# Mutating a minibinder against thioredoxin

The target is thioredoxin from Actinomycetota.

Target sequence: MSHSRDVTDASFQADVLDAEKTVIVDFWAPWCGPCKAVSPVLDQIAAENPGIELVKIDVDDNPEIAMKYKITSIPAMKVFQKGEVVKTVIGAKPKPALEQEFADFLK

Starting binder: RRRFRRAMRRLAKYEDKREIGYYAFRLLRRYFRRERRRFSRREVRRIIREFFEEVEDEDFIEDFIDAFLDDFFN

A model of the two together, with the target as the first chain:
Amino acid sequence: MSHSRDVTDASFQADVLDAEKTVIVDFWAPWCGPCKAVSPVLDQIAAENPGIELVKIDVDDNPEIAMKYKITSIPAMKVFQKGEVVKTVIGAKPKPALEQEFADFLK
Amino acid sequence: RRRFRRAMRRLAKYEDKREIGYYAFRLLRRYFRRERRRFSRREVRRIIREFFEEVEDEDFIEDFIDAFLDDFFN
């Protein structure tokens, strides 16, 4: 059972920064076609790797976090560990490429 | 929205920045409108430049700022 959940400007501290697991954050928007193409690939990767958690933040509704992390392009993915960004991936990529980008966190 | 399309036309010459322009314009507009206080043109310009600090194209950034200020304040 692996599916992403939505986080917000208000919940980001608790859901991402205070999380014990490694968290992949998917920055997306409803009008972004490539964002929608990458979402199911990320869901699949999270399902296959229970040591990570996948969350999604809609930057149209949650501009404060997007501004804080200077997200100038979407889709963007950031990996958080212990409240810190440890990896950034920009742009839609096929599953093998995303697995390679995240390899250090997938074991 | 005629103002938004006008802004996008002003930025159209930056073909490699079209997606960044569209995304950033929407993001910044929502950001400034949700803040509880008013921002001056100078403050908005400063915040946008900081947001784009890693973007290398200064001509794009200046044209973006000018288009944004015209849209947001007019």

Every structure here is a model, and every effect on binding is a prediction rather than a measurement.

## R34K

What happens when lysine replaces arginine in the binder's second helix? R34K is computed to be favorable and becomes the running best. Both side chains rest against target P63 and hydrogen-bond to the backbone of target D61, while lysine adds a salt bridge to target D9. That pairing may help, but either residue carries the charge to make it, so the explanation is tentative.

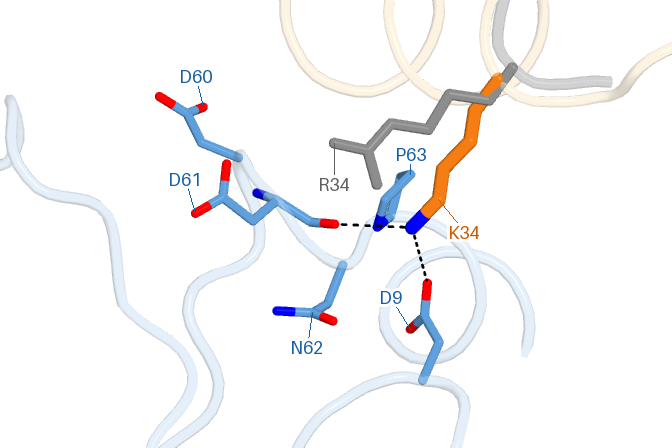
R34K near target D9, D61 and P63, with the old side chain in gray, the new one in orange and target residues in blue. Here and below, any dashes link polar atoms that lie close in one sampled model; only those that persist from model to model count as bonds in the text.

## E50D and F51S

How does helix 3 take E50D together with F51S? The result is a large predicted loss. Binder F51 had been lying against target M67, K70, I71 and T72, whereas binder E50 only grazed K70. Serine cannot cover that surface as an aromatic ring does, which makes F51S the likelier cause, though the variant cannot be placed reliably on the target.

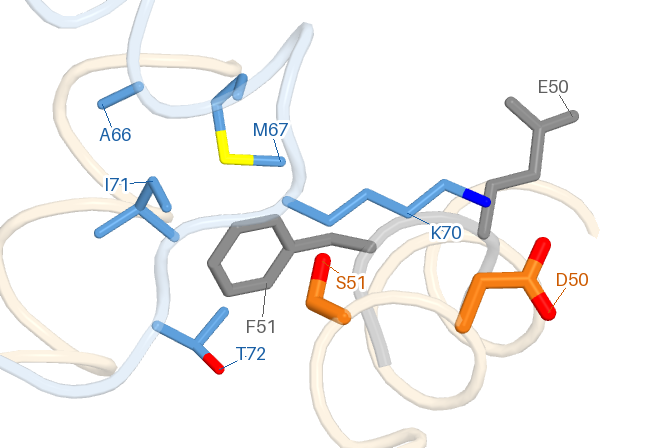
F51S and E50D beside target M67, K70, I71 and T72.

## Y23L and E53N

What comes of pairing Y23L in helix 2 with the loop mutation E53N? Predicted binding is weaker. Binder Y23 nestles among target W31, V59 and I71 through I74, and hydrogen-bonds to the I71 backbone. Leucine keeps most of those neighbors but loses V59 and the bond. Binder N53 meanwhile trades glutamate's packing and salt bridge with target K70 for a hydrogen bond, so either mutation could be costly.

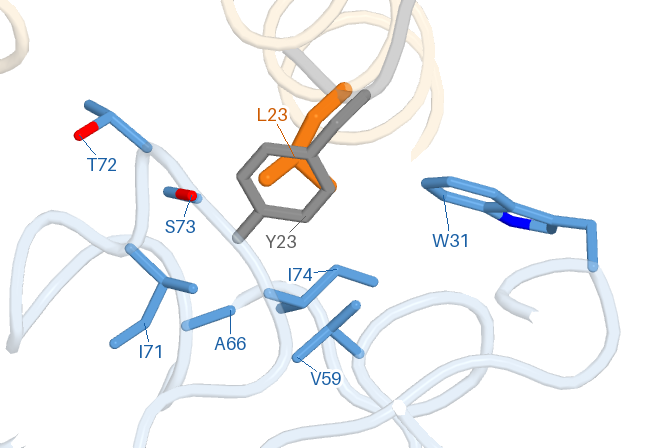
Y23L among target W31, V59, I71 and I74.

## Y22F and R30P

How does helix 2 respond to Y22F and R30P? The pair is computed to be strongly unfavorable. Binder F22 still leans on target W31, but proline gives up arginine's salt bridge and backbone hydrogen bond to target D60, along with its packing on D60 and P63. Binder K34 also loses its bond to target D61. Proline disrupts helical hydrogen bonding, so it may unsettle this whole stretch.

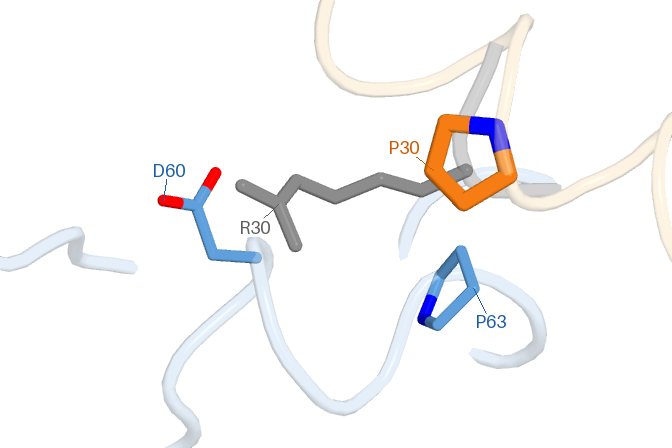
R30P next to target D60 and P63.

## Y23F

What does removing a hydroxyl with Y23F do? Predicted binding is essentially unchanged, and the running best keeps tyrosine. Phenylalanine loses the hydrogen bond to the backbone of target I71 but touches all the same residues, including target V59. This suggests that the ring, filling a largely nonpolar site, does most of the work.

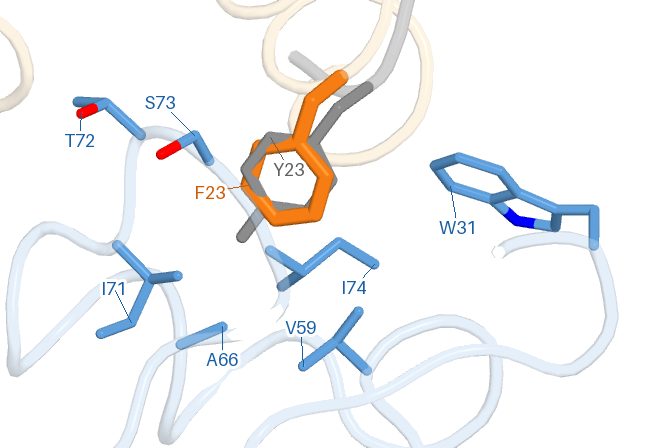
Y23F surrounded by target W31, V59, I71 and I74.

## E35Q and E50D

What follows from E35Q in helix 2 plus E50D in helix 3? They bring a predicted gain, and both join the running best. Binder E35 sat close to target E64, negative beside negative, and neutral glutamine presumably relieves that repulsion while hardly touching E64. Binder D50 forms a salt bridge with target K70, which the longer glutamate only brushed. Both changes make electrostatic sense, and their contributions cannot be separated.

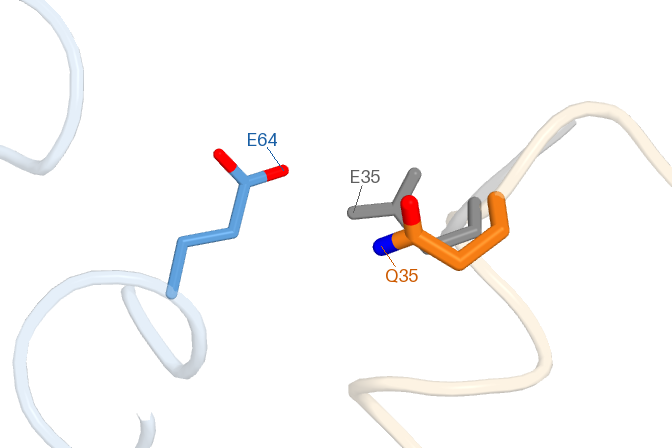
E35Q opposite target E64.

## Y23E and Y31W

Where do Y23E and Y31W, both in helix 2, leave the design? Predicted binding is far weaker, and no trustworthy bound arrangement emerges. Binder Y23 had filled the site between target W31, V59 and I74, while binder Y31 lay on target E64 and M67. Burying a charge in place of the Y23 ring is probably expensive, though the bulk of tryptophan could also interfere.

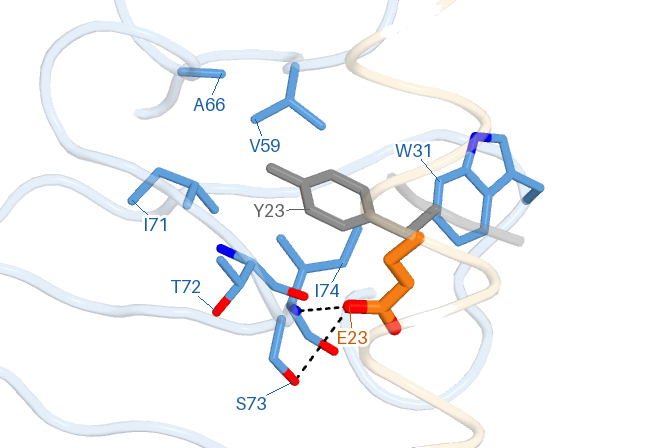
Y23E with target W31, V59, I71 and I74.

## F25L and K34R

Does it matter if helix 2 takes F25L and returns to arginine through K34R? The computed effect is neutral, so neither is kept. Binder position 25 has no lasting contact with the target as either residue. In the running best's current model, binder K34 only rests on target P63; arginine does that and bonds to the backbone of target D61. These contacts do not explain why lysine came out ahead earlier.

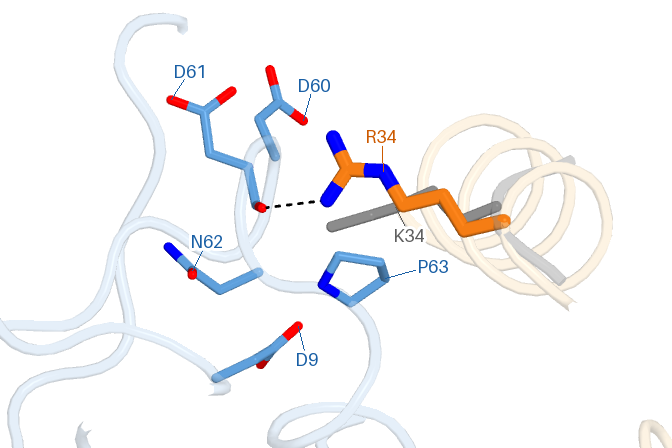
K34R near target D9, D61 and P63.

## I20N and R26Y

What is the effect of I20N with R26Y in helix 2? This variant is computed to be unfavorable. Binder N20 settles against target S73, which isoleucine only skimmed. Tyrosine at binder position 26, however, keeps neither arginine's contact with target W31 nor its salt bridge to target D60. Binder Y22 also leaves W31, and binder R30 loses its own bridge to D60. The pattern points toward R26Y without isolating it.

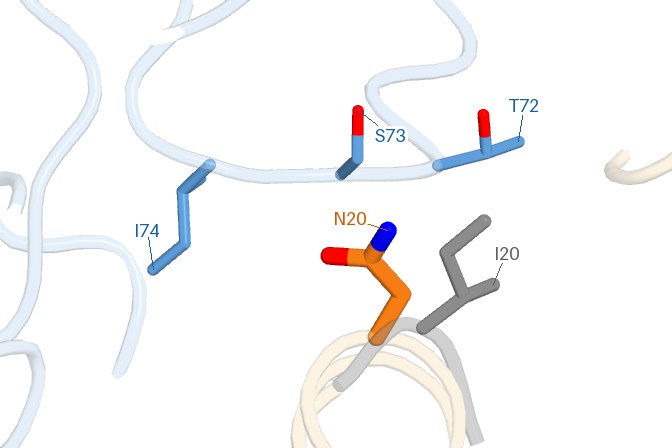
I20N alongside target T72, S73 and I74.

## L27M and I47L

How do two nonpolar swaps fare, L27M in helix 2 and I47L in helix 3? Predicted binding stays about level, and the running best stands. Binder M27 retains leucine's contacts with target P63 and A66 but loses M67, which binder position 47 only grazes either way. Elsewhere, binder E19 replaces Y22 against target W31, binder R30 gains a salt bridge to target D61, and binder Y23 loses packing on target I71 and T72. These shifts may offset one another.

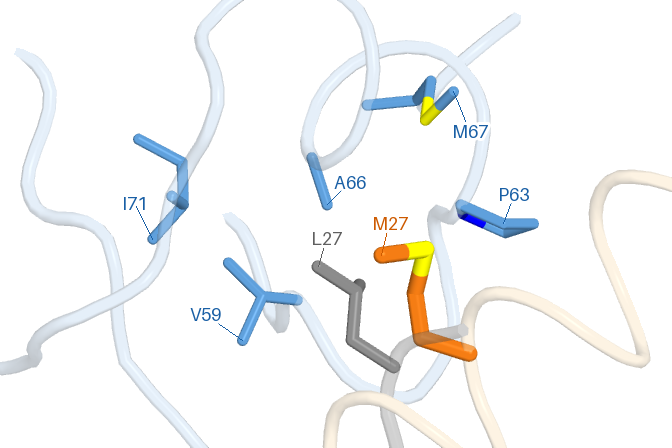
L27M facing target P63, A66 and M67.

## I20T and D71V

What about I20T in helix 2 combined with D71V in helix 4? Predicted binding is stronger, and this variant becomes the running best. The contacts offer little explanation. Binder I20 lightly touched target T72 and S73, threonine just brushes T72, and binder position 71 makes no consistent contact before or after. Removing a negative charge might suit the acidic side of the target site, but that is conjecture.

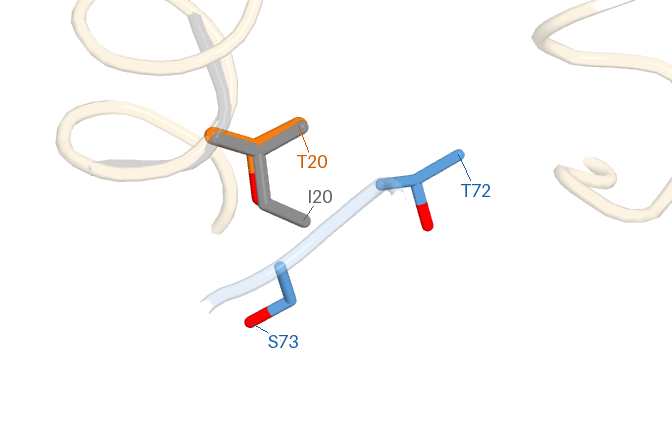
I20T close to target T72 and S73.

## F4T

Does F4T, in the binder's first helix, change anything? There is no clear predicted gain or loss, and it is not carried forward. Neither phenylalanine nor threonine engages the target steadily, which fits the result. The one addition is indirect, with binder E53 now lying against target K70.

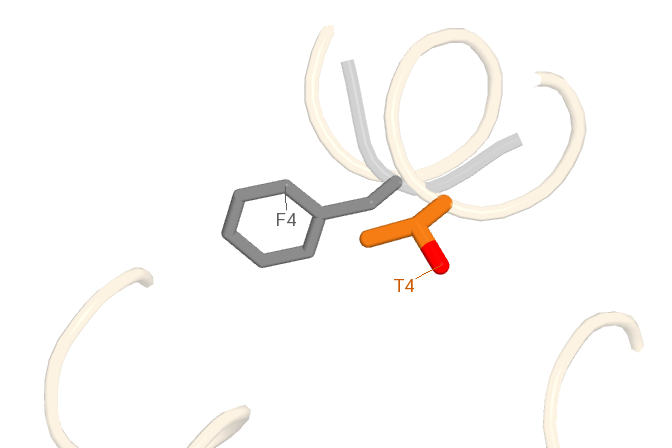
F4T on the binder, with no target residue near enough to draw.

## Y23F and K34R

What happens when the helix 2 mutations Y23F and K34R come together? The combination gives a predicted loss. Binder F23 lacks the bond to target I71 and also slips off target S73. Binder Y31 leaves target P63, and binder V55 leaves target T72. Arginine keeps lysine's contacts and adds a salt bridge to target D9, so that bridge does not guarantee a predicted gain. Small packing losses may be adding up.

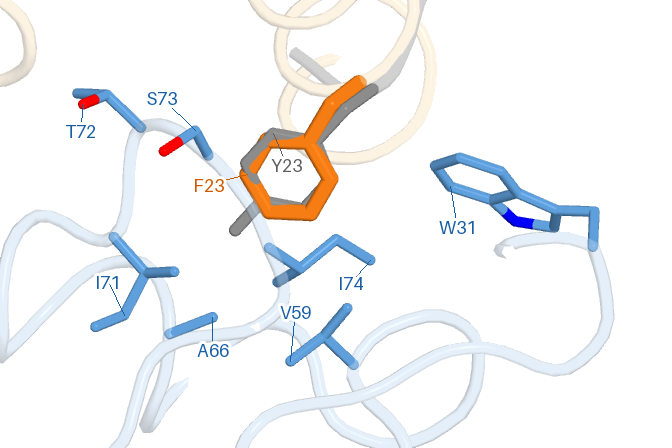
Y23F amid target W31, V59, I71 and S73.

## L28D and E53K

How does the binder handle L28D in helix 2 with E53K in the loop? They are computed to be highly unfavorable, and the binder's position on the target becomes uncertain. Binder L28 had rested on target M67, a greasy partner poorly suited to aspartate. Binder E53 had paired with target K70, which a lysine would be expected to repel. Either mismatch, or both, could be responsible.

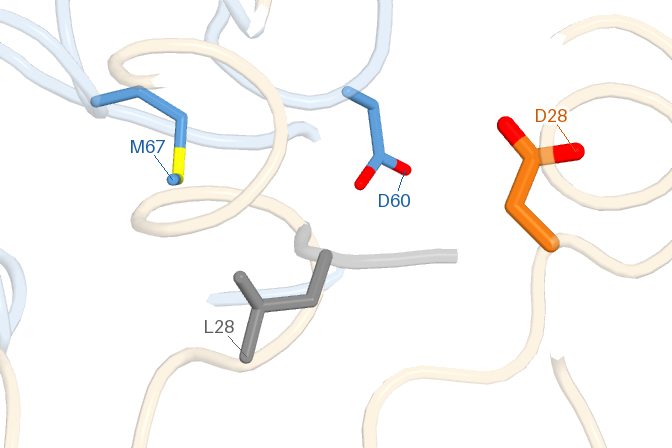
L28D near target D60 and M67, with the variant overlaid on the earlier design's pose.

## G21A and K34R

What does G21A do alongside K34R in helix 2? Predicted binding is much the same, so the running best is retained. Alanine generally suits helices better than glycine, but neither holds a target contact here. Binder R34 reproduces lysine's interactions with target D61 and P63, while binder Y31 loses touch with P63. The two basic residues look nearly interchangeable in this setting.

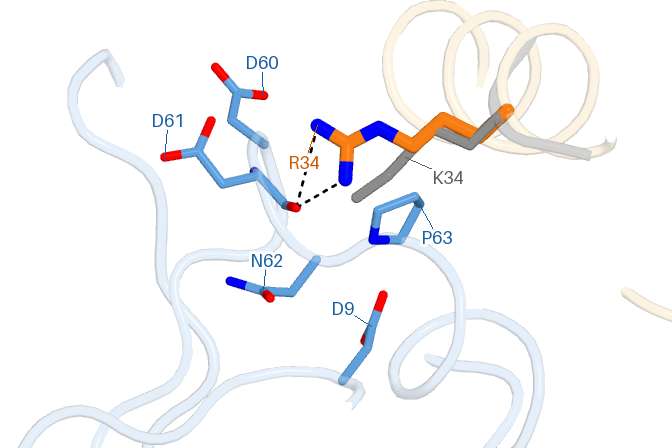
K34R beside target D9, D61 and P63.

## V55L

How does a longer side chain in the binder's loop, V55L, play out? It is computed to be neutral, and valine stays. Leucine gives up valine's contact with target T72, while binder E53 gains packing against target K70. Either these balance out or the valine contact matters little.

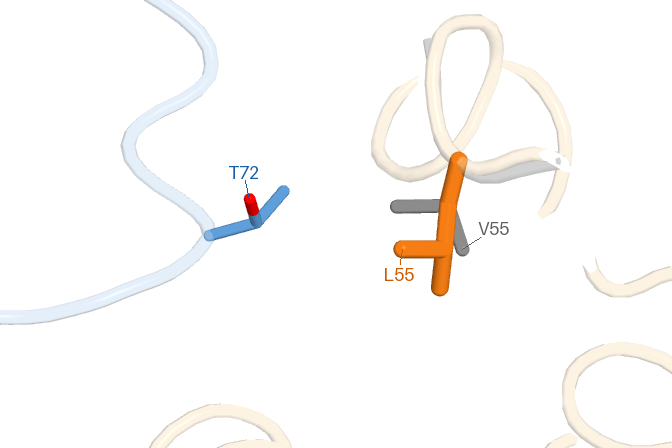
V55L next to target T72.

## F4T and Y23F

What results from combining F4T in helix 1 with Y23F in helix 2? Predicted binding hardly moves, and neither is adopted. Binder position 4 still has no stable target contact, and binder F23 preserves tyrosine's packing without its hydrogen bond. Binder K34 picks up target E64 as binder V55 loses target T72. Again, the ring appears to matter more than the hydroxyl.

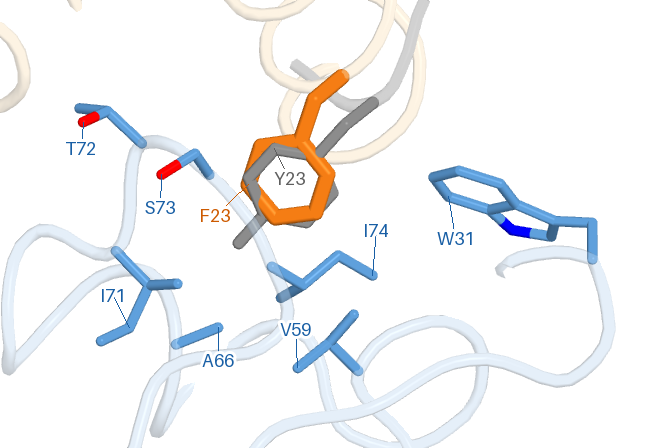
Y23F framed by target W31, V59, I71 and I74.

## What this target wants from a binder

The overall best design carries I20T, R34K, E35Q, E50D and D71V. Its predicted binding is far stronger than that of the starting binder, and its interface is modeled with confidence.

Final sequence: RRRFRRAMRRLAKYEDKRETGYYAFRLLRRYFRKQRRRFSRREVRRIIRDFFEEVEDEDFIEDFIDAFLDVFFN

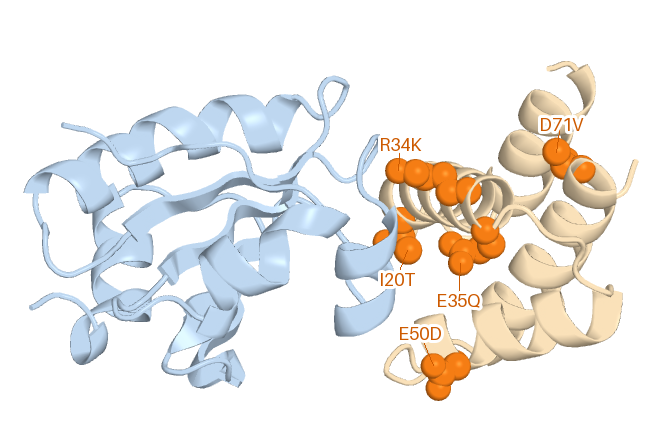
The whole final complex, with the target in pale blue, the binder in pale orange and side chains that differ from the start as orange spheres.

The predictions favor an aromatic, nonpolar center. Binder position 23 does best with a ring among target W31, V59 and I71 through I74. Tyrosine is the safer choice, although phenylalanine matches it except when paired with K34R. Binder F51 covers target M67 and K70 through T72, binder L27, L28 and Y31 gather around target M67, and binder Y22 and F52 lie against target W31 and T72, respectively.

Around that center, the models favor complementary charges. Basic side chains at binder positions 26, 30 and 34 meet the target's acidic D60 and D61 loop, often through its backbone, with lysine at least as good as arginine at 34. Acidic binder residues D50 and E53 pair with target K70, and neutral binder Q35 sits by target E64. Binder positions 4, 21, 25, 47 and 55 appear tolerant of the swaps tried.

The predictions argue against charges at binder positions 23 and 28, a small polar residue at 51, proline within helix 2, and removing or reversing the charges at 26 and 53. Each of those warnings comes from a double mutant, so the blame on any one position remains an inference.